# Redesigning a two-helix minibinder against a Typha dirigent protein: what each mutation did

The target here is a dirigent protein 1-like sequence from Typha, possibly just one domain of the full protein. Dirigent proteins are plant proteins best known for steering the stereochemistry of phenol coupling. Everything below, structures and binding effects alike, was computed, and nothing was measured at the bench.

Target sequence: MASISPIANLFFSFFFFFFFSSSSSFSSTYAYSTTIREPNNLPKEKMTHLHFFFHEIMAGPNATGAAVVMPPNEGSPFGGIGIVDDMIREGPETDSKLIGKCQGITFIANMEELEFTTLLNFALIDGEFAGSSLQVFGKARLGTIIERPVIGGTGEFRMARGYTISKMVATTAPELLILEYDVYVWHY

The starting design is a 68-residue minibinder that uses two helices to grip the target.

Starting binder sequence: DDDEKEKLLKRLKNVKKYYKDAIQELEDKLDKLDDDDPDDTKKVKRKIGFFRIIYKILLQALLDQILN

Folding the sequences together gives this model.
């Protein structure tokens, strides 16, 4: 009767230990995270160009913005904070089709020059991107060509990066602020 | 473009009138408020401050567009 060699017993012990050690790397009863060190190839990136008009009613009974923190010093707008719930439309006309909302916080953080800093959510409610959003953070000096980065997105715009170019559109109504937007967004 | 400058100048005049008149109306209201209504006084003062800020912002923006 041939006995099992000492070498074969060593291989069985080593193989069993190696397999058991690999299994013990999953010892958690709950894991709230999983890390993939070398993720699969991302989908091919695409660029979307959006063109629309931002509509704010700054004053009157139907105002879409509100001051929530007044500036600490009289005569200076520095430190003023507002909140907005503004419309995104296809055109500059006040009766043009509503396609989204621009909601967020605007504030004046410049002690020397009159300009906004903005943190805005562009939520689309119409068309191909309905239910998706873009997040924009940056400086806005009204009356200039305004560039602000797209810092993220949701839905179809998940992981988005890009930029916005906007400018004030002339209107005779003193309570209205209309901005024309071009948005260039890279996403998957 | 001369047409675009004329529209901006007309808007500038409209903005000046609208916000100055709104501020004046609120200042008149403030003068009539009794000392025993401090919450309404604070609300009116806040609204005056808000309109002054909007006015400064729009005036600067329109002047920048007209001059540049």
């Amino acid at each position: 009767m041939a006995s099992i060699s000492p070498i074969a017993n060593l291989f069985f012990s080593f193989f069993f230990f190696f397999f058991f050690s690999s299994s013990s790397s999953f010892s958690s009863t709950y894991a709230y995270s999983t890390t993939i060190r070398e993720p699969n190839n991302l989908p091919k990136e695409k660029m979307t160009h959006l063109h629309f008009f931002f509509h704010e009613i700054m004053a009157g009974p139907n105002a879409t913005g509100a001051a929530v923190v007044m500036p600490p010093n009289e005569g200076s707008p520095f430190g003023g904070i507002g909140i907005v719930d503004d419309m995104i439309r296809e055109g500059p006309e006040t009766d043009s089709k509503l396609i989204g909302k621009c909601q967020g916080i605007t504030f004046i953080a410049n002690m020397e020059e009159l300009e906004f800093t903005t943190l805005l959510n562009f939520a689309l409610i119409d068309g191909e991107f309905a239910g998706s959003s873009l997040q924009v953070f940056g400086k806005a000096r009204l009356g200039t060509i305004i560039e602000r980065p797209v810092i993220g997105g949701t839905g179809e715009f998940r992981m988005a990066r890009g930029y916005t170019i906007s400018k004030m559109v002339a209107t005779t109504a003193p309570e209205l602020l209309i901005l024309e937007y071009d948005v260039y967004v890279w996403h998957y | 473009d001369d047409d675009e400058k004329e529209k901006l100048l007309k808007r500038l005049k409209n903005v000046k009138k609208y916000y100055k008149d709104a501020i004046q109306e609120l200042e008149d209201k403030l003068d009539k408020l009794d000392d025993d209504d401090p919450d309404d006084t604070k609300k009116v003062k806040r609204k005056i401050g808000f309109f002054r800020i909007i006015y400064k912002i729009l005036l600067q923006a329109l002047l920048d567009q007209i001059l540049n």

Helix 1 of the binder lies along the target's 171-176 stretch. Binder R11 and N14 hydrogen-bond to backbone there, V15 and Y18 rest on target P174, and Y19 touches target A59 while hydrogen-bonding to the backbone of P174. Helix 2 covers a greasier area. Binder R46 and F50 sit by target A67, I54 and L58 meet target M58, I57 fits among target L114, F116 and L142, and A61, L62 and Q65 reach target M168.

## Trial 1: A61->E

With A61->E, the binder may well bind the target far less avidly, according to the prediction. A61 is on helix 2, where its small methyl group sat against target L142 and M168. The model found no trustworthy placement for E61, so there are no new contacts to read. The likely problem is a longer, charged side chain in a spot that had suited a small, nonpolar one. The starting design stayed the running best.

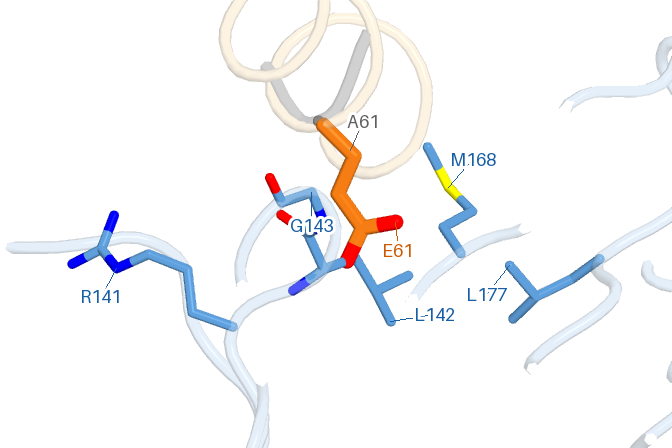
Close-up of A61->E laid onto the earlier design's pose, with the old side chain in gray, the new one in orange and target residues R141, L142, G143, M168 and L177 in blue. Only one of the repeated predictions is pictured each time, with dashes for its possible hydrogen bonds; a bond that most other predictions lack is treated as absent in the text.

## Trial 2: R46->V

The predicted affinity conferred by R46->V trails that of the running best. R46, on helix 2, had hydrogen-bonded to the backbone of target A67 and V68 and lain against target M70. V46 kept only the M70 contact. Valine can't make side-chain hydrogen bonds, and it is probably too small to make up for them with extra nonpolar contact. The starting design was kept.

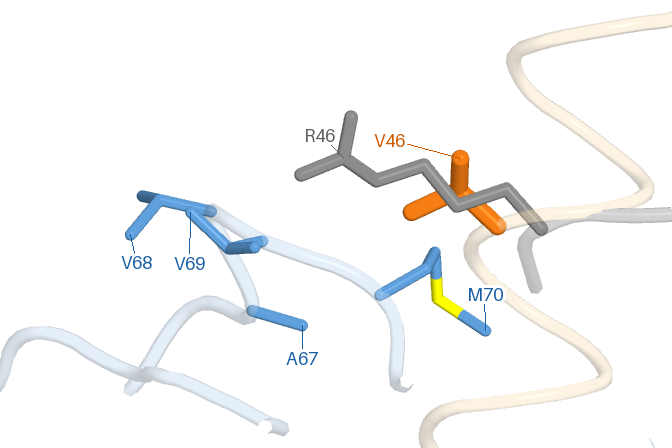
Close-up of R46->V with target residues A67, V68, V69 and M70.

## Trial 3: I57->M

So, the I57->M variant versus the running best: the variant is predicted to bind much weaker. I57 sits mid-helix 2 against target L114, F116 and L142, and M57 touched the same three residues. Binder Y18 even picked up target A59, though binder Q65 lost its packing on target M168. Those contacts don't explain such a large drop. Methionine's greater flexibility may contribute, but that is only an inference. The starting design carried on.

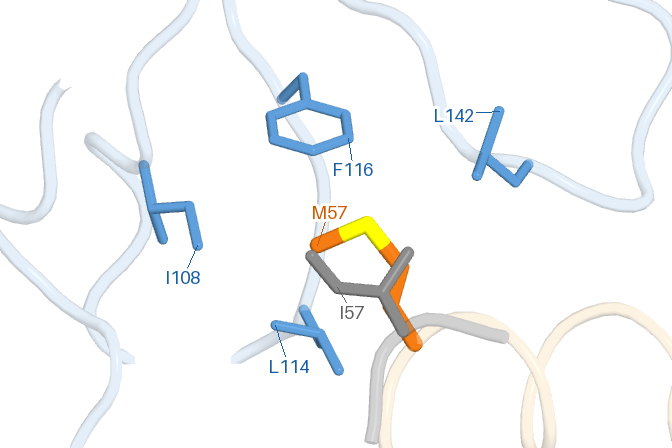
Close-up of I57->M with target residues I108, L114, F116 and L142.

## Trial 4: V15->K/K56->H

Binding to the target after V15->K/K56->H: about unchanged, tentatively, by prediction. On helix 1, V15 had only rested on target P174. K15 kept that and added hydrogen bonds to T171 and to the backbone of T171, A173 and L176. On helix 2, K56 had hydrogen-bonded to the backbone of target G75, while H56 made only marginal contact with G75 and L114. Elsewhere, binder R11 lost its bond to L176, and L58 lost its contact with target M58. Gains and losses may have cancelled out, but with two mutations made together, neither can be scored alone. The pair was not carried forward.

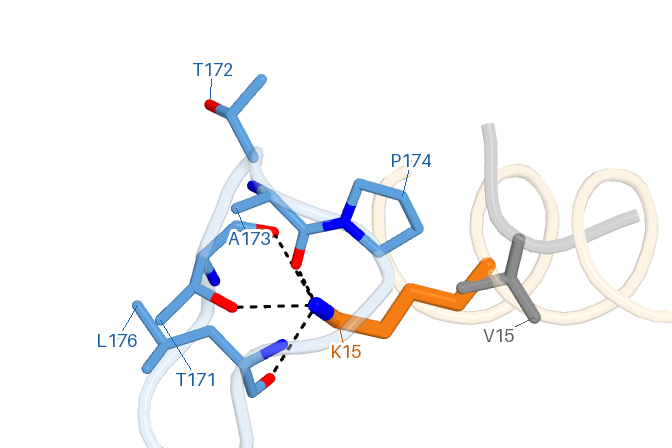
Close-up of V15->K with target residues T171, T172, A173, P174 and L176.

## Trial 5: F50->A/I57->F

The modeled complex suggests that F50->A/I57->F, versus the running best, does not noticeably change binding to the target. Both positions are on helix 2. F50 had packed against target A67, and A50 was left with only slight contact with A67 and M70. F57 let go of target L142 but kept L114 and F116 and reached P77, I108 and E115. The larger aromatic ring at 57 may have offset the surface lost at 50, though the pair doesn't separate the two effects. The starting design still stood.

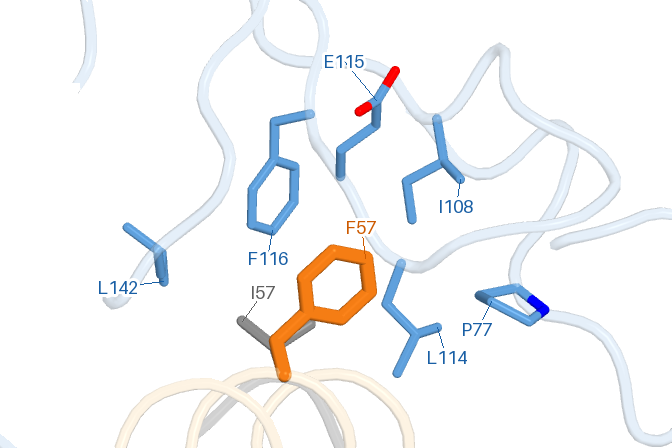
Close-up of I57->F with target residues P77, I108, L114, E115, F116 and L142.

## Trial 6: Q65->V

With Q65->V, the binder may well bind the target about as before, going by the prediction. Q65, near the end of helix 2, had packed on target G143 and M168 and hydrogen-bonded to the backbone of M168. V65 kept only G143. Meanwhile, binder L8 gained target A170 and Y19 gained packing on target P174. Those small gains may have covered the lost hydrogen bond. The mutation was not kept.

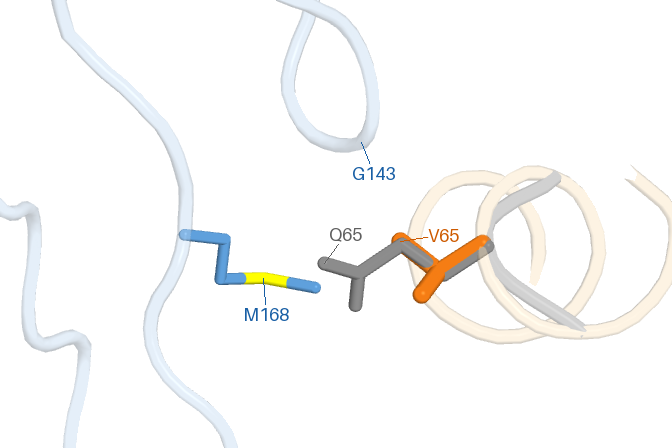
Close-up of Q65->V with target residues G143 and M168.

## Trial 7: R46->F

The predicted affinity conferred by R46->F exceeds that of the running best. This is the helix 2 position from trial 2. The arginine's hydrogen bonds to the backbone of target A67 and V68 went away again, but F46 packed against A67, V68 and M70 together. A large aromatic side chain plausibly suits this nonpolar patch, covering surface that valine was too small to reach. R46->F was carried forward as the new running best.

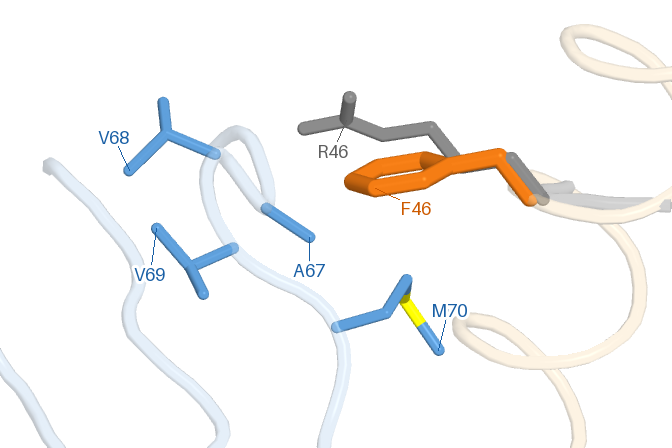
Close-up of R46->F with target residues A67, V68, V69 and M70.

## Trial 8: N14->W/Y19->R

So, the N14->W/Y19->R variant versus the running best: the variant is predicted to bind much weaker. Both residues are on helix 1. N14 had hydrogen-bonded to the backbone of target T172 and touched P174, while Y19 had packed on target A59 and P174 and bonded to the backbone of P174. Neither new side chain could be placed reliably, so the contacts can't say why. Swapping a small polar residue for a bulky one and an aromatic for a charged one are both plausible causes, and the pair doesn't tell them apart. The F46 design remained the running best.

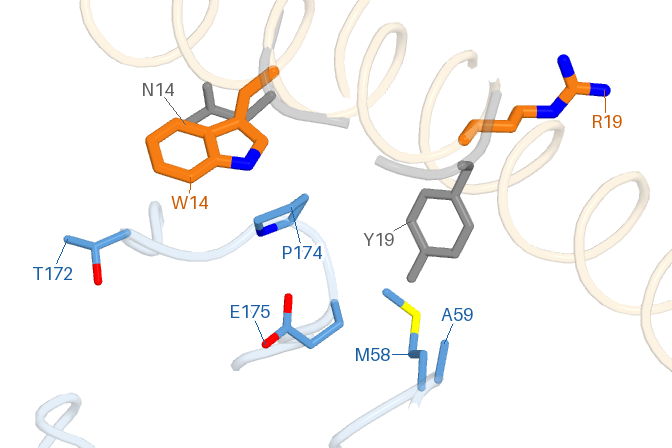
Close-up of N14->W/Y19->R with target residues M58, A59, T172, P174 and E175.

## Trial 9: R11->T

Binding to the target after R11->T: reduced, tentatively, by prediction. R11, on helix 1, had hydrogen-bonded to the backbone of target T171 and L176 and packed on T171. T11 held on to T171 but lost L176, probably because threonine is so much shorter. Contacts also disappeared farther away, including a salt bridge between binder D64 and target R141. The F46 design was kept.

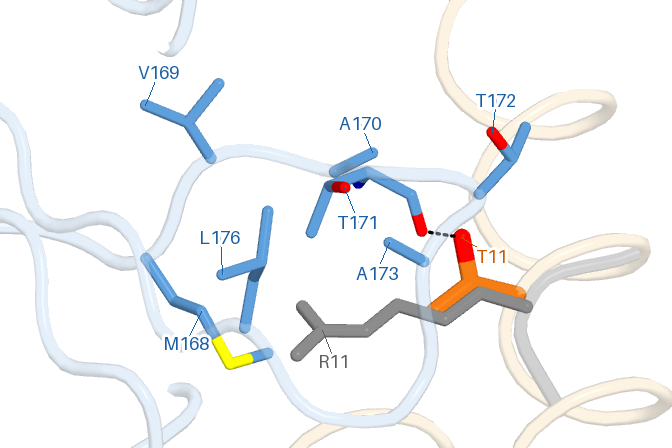
Close-up of R11->T with target residues M168, V169, A170, T171, T172, A173 and L176.

## Trial 10: F50->L

The modeled complex suggests that F50->L, versus the running best, greatly loosens binding to the target. F50, on helix 2, had packed on target A66 and A67, and L50 kept only A67. Several helix 1 contacts went too: binder K10 with target T172, R11 with the backbone of T171, and N14 with P174. The size of the drop is hard to explain, since the even smaller alanine was tolerated here in trial 5, albeit alongside I57->F. The running best did not change.

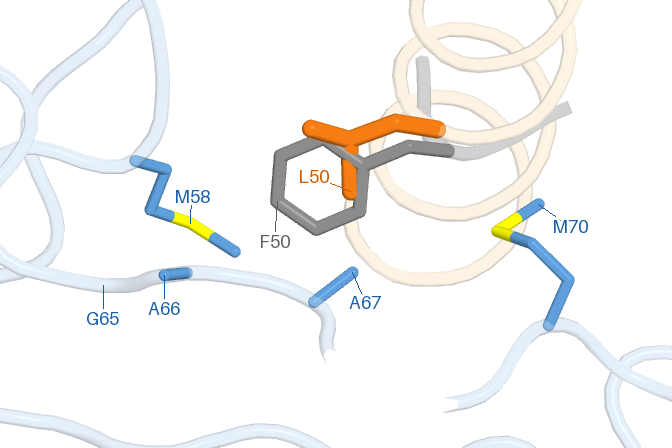
Close-up of F50->L with target residues M58, G65, A66, A67 and M70.

## Trial 11: L58->K

With L58->K, the binder may well bind the target far less avidly, the prediction says. L58 is on helix 2, where it packed on target M58 (same number, different chain). K58 had no dependable placement in the model. A likely reason is that a charged lysine is a poor replacement for a nonpolar side chain facing a methionine. The F46 design carried on.

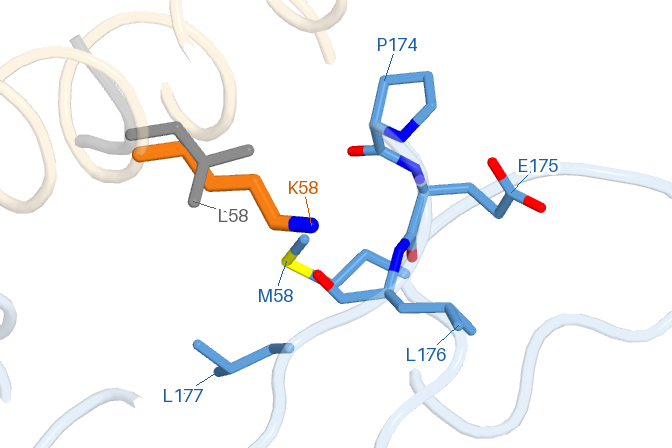
Close-up of L58->K laid onto the earlier design's pose, with target residues M58, P174, E175, L176 and L177.

## Trial 12: L58->I

The predicted affinity conferred by L58->I trails that of the running best by a wide margin. I58 is as greasy as leucine and still packed on target M58. What vanished was on helix 1: binder K10's contact with target T172, and R11's packing on T171 and hydrogen bond to its backbone. Isoleucine carries its branch closer to the backbone, so shape may matter here, but the contacts don't show how. L58 stayed.

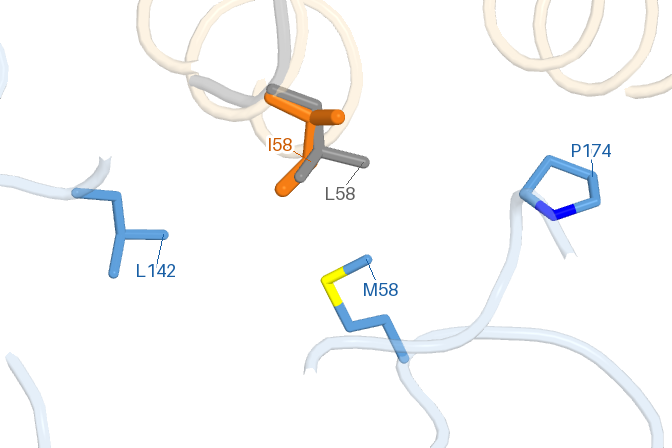
Close-up of L58->I with target residues M58, L142 and P174.

## Trial 13: Y18->H

So, the Y18->H variant versus the running best: the variant is predicted to bind much weaker. Y18, on helix 1, had packed on target P174 and E175, and H18 kept only P174. Binder K10, R11 and N14 each lost a contact as well. Histidine is smaller and more polar than tyrosine, so it probably covers this edge of the target less well. Y18 was retained.

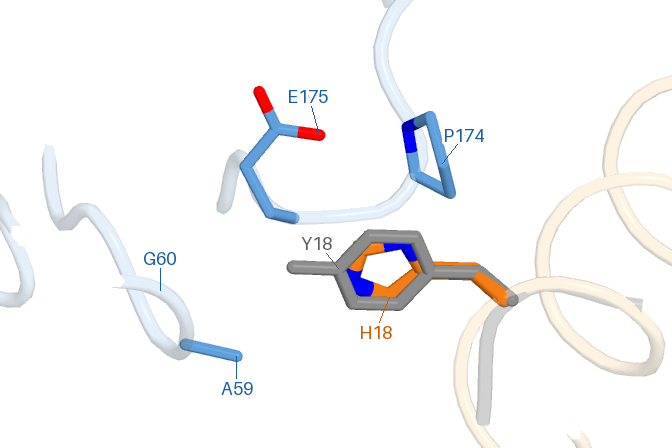
Close-up of Y18->H with target residues A59, G60, P174 and E175.

## Trial 14: F46->Q

Binding to the target after F46->Q: reduced, tentatively, by prediction. F46 had packed on target A67, V68 and M70, and Q46 kept only M70. Hydrogen bonds from binder R11 and N14 to the backbone of T171 and T172 were lost too. Glutamine is polar and formed no hydrogen bond here to pay for the nonpolar contact it gave up. F46 stayed in the running best.

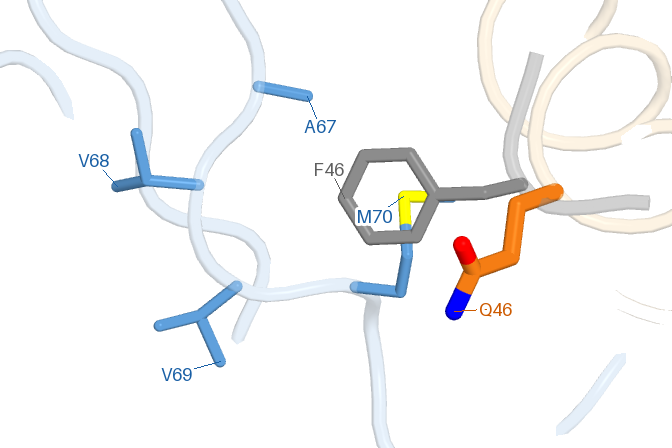
Close-up of F46->Q with target residues A67, V68, V69 and M70.

## Trial 15: R11->Y

The modeled complex suggests that R11->Y, versus the running best, tightens binding to the target. R11 had hydrogen-bonded to the backbone of target T171 and L176 and packed on T171. Y11 kept the bond to L176 and packed on both A170 and T171. Binder K10 lost T172 and Q65 lost G143, so it wasn't all gain. Tyrosine probably works because it pairs an aromatic surface with a hydroxyl that can still hydrogen-bond. R11->Y joined F46 in the new running best.

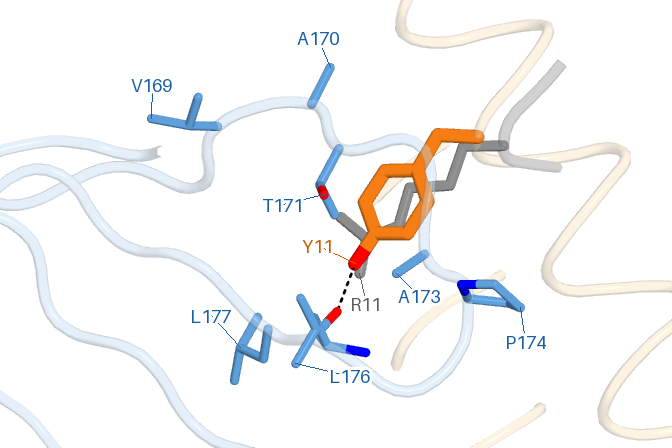
Close-up of R11->Y with target residues V169, A170, T171, A173, P174, L176 and L177.

## Trial 16: Y18->L

With Y18->L, the binder may well bind the target less avidly, by prediction. Y18 had packed on target A59, P174 and E175, and L18 gave up A59. Binder Y11 gained P174, but I57 lost target L142 and L58 lost target M58. Leucine is nonpolar but has no aromatic ring, so it likely spans less of this surface. The design with Y11 and F46 was kept.

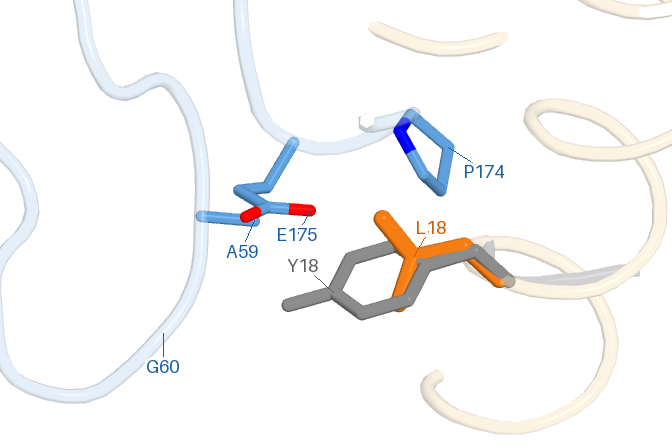
Close-up of Y18->L with target residues A59, G60, P174 and E175.

## Trial 17: Y19->W/F50->A

The predicted affinity conferred by Y19->W/F50->A exceeds that of the running best. On helix 1, Y19 had packed on target A59. W19 packed on both M58 and A59 and hydrogen-bonded to the backbone of P174. On helix 2, F50 had packed on target A67, and A50 barely met A67 and M70. Binder Y18 lost A59 and I54 lost M58. The larger aromatic at 19 is the more obvious source of new contact, but the two mutations were never separated here. Both were carried forward.

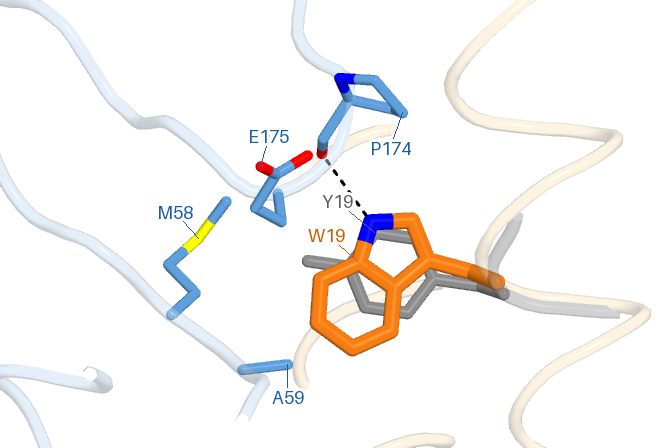
Close-up of Y19->W with target residues M58, A59, P174 and E175.

## The overall best design

The best design came from this last trial. It combines R11->Y, Y19->W, R46->F and F50->A, and it is predicted to bind far better than the starting design.

Final binder sequence: DDDEKEKLLKYLKNVKKYWKDAIQELEDKLDKLDDDDPDDTKKVKFKIGAFRIIYKILLQALLDQILN

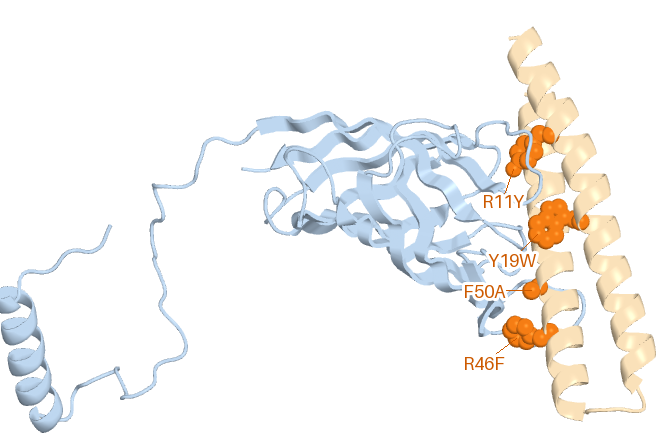
The whole final complex, with the target in pale blue, the binder in pale orange and the side chains that differ from the start as orange spheres.

## What this target wants from a binder

The predictions favor a broad nonpolar helix 2 set beside an aromatic-rich helix 1 that still hydrogen-bonds to the target's backbone.

On helix 2, position 46 faces target A67, V68 and M70 and favors a large aromatic: phenylalanine beat arginine, while valine and glutamine each fell behind the design they were tried in. Position 58, against target M58, favors leucine specifically, since both lysine and isoleucine were predicted to be much worse. Position 61 is best kept small and uncharged near target L142 and M168, as far as one glutamate trial can show. At 57, keep isoleucine: methionine did badly, and phenylalanine was tried only with F50->A, for no net change. Position 50 is puzzling. Alanine was acceptable in two pairs, yet leucine alone was much worse, so size by itself isn't a guide. Position 65 looks forgiving, as valine did about as well as glutamine.

On helix 1, position 11 favors tyrosine, which packs on target A170 and T171 and still bonds to the backbone of L176. Short threonine lost that bond. Position 18 favors tyrosine over histidine or leucine beside target P174 and E175. Position 19 seems to like a large aromatic near target M58 and A59, but both tryptophan and the poorly predicted arginine were tested in pairs, so hold that one loosely. The same caution covers asparagine at 14. Lysine at 15 brought many new hydrogen bonds but, paired with K56->H, no predicted gain, a reminder that counting contacts isn't enough.

Above all, avoid placing charge in the nonpolar part of helix 2, and don't assume that a similar greasy side chain will do the same job.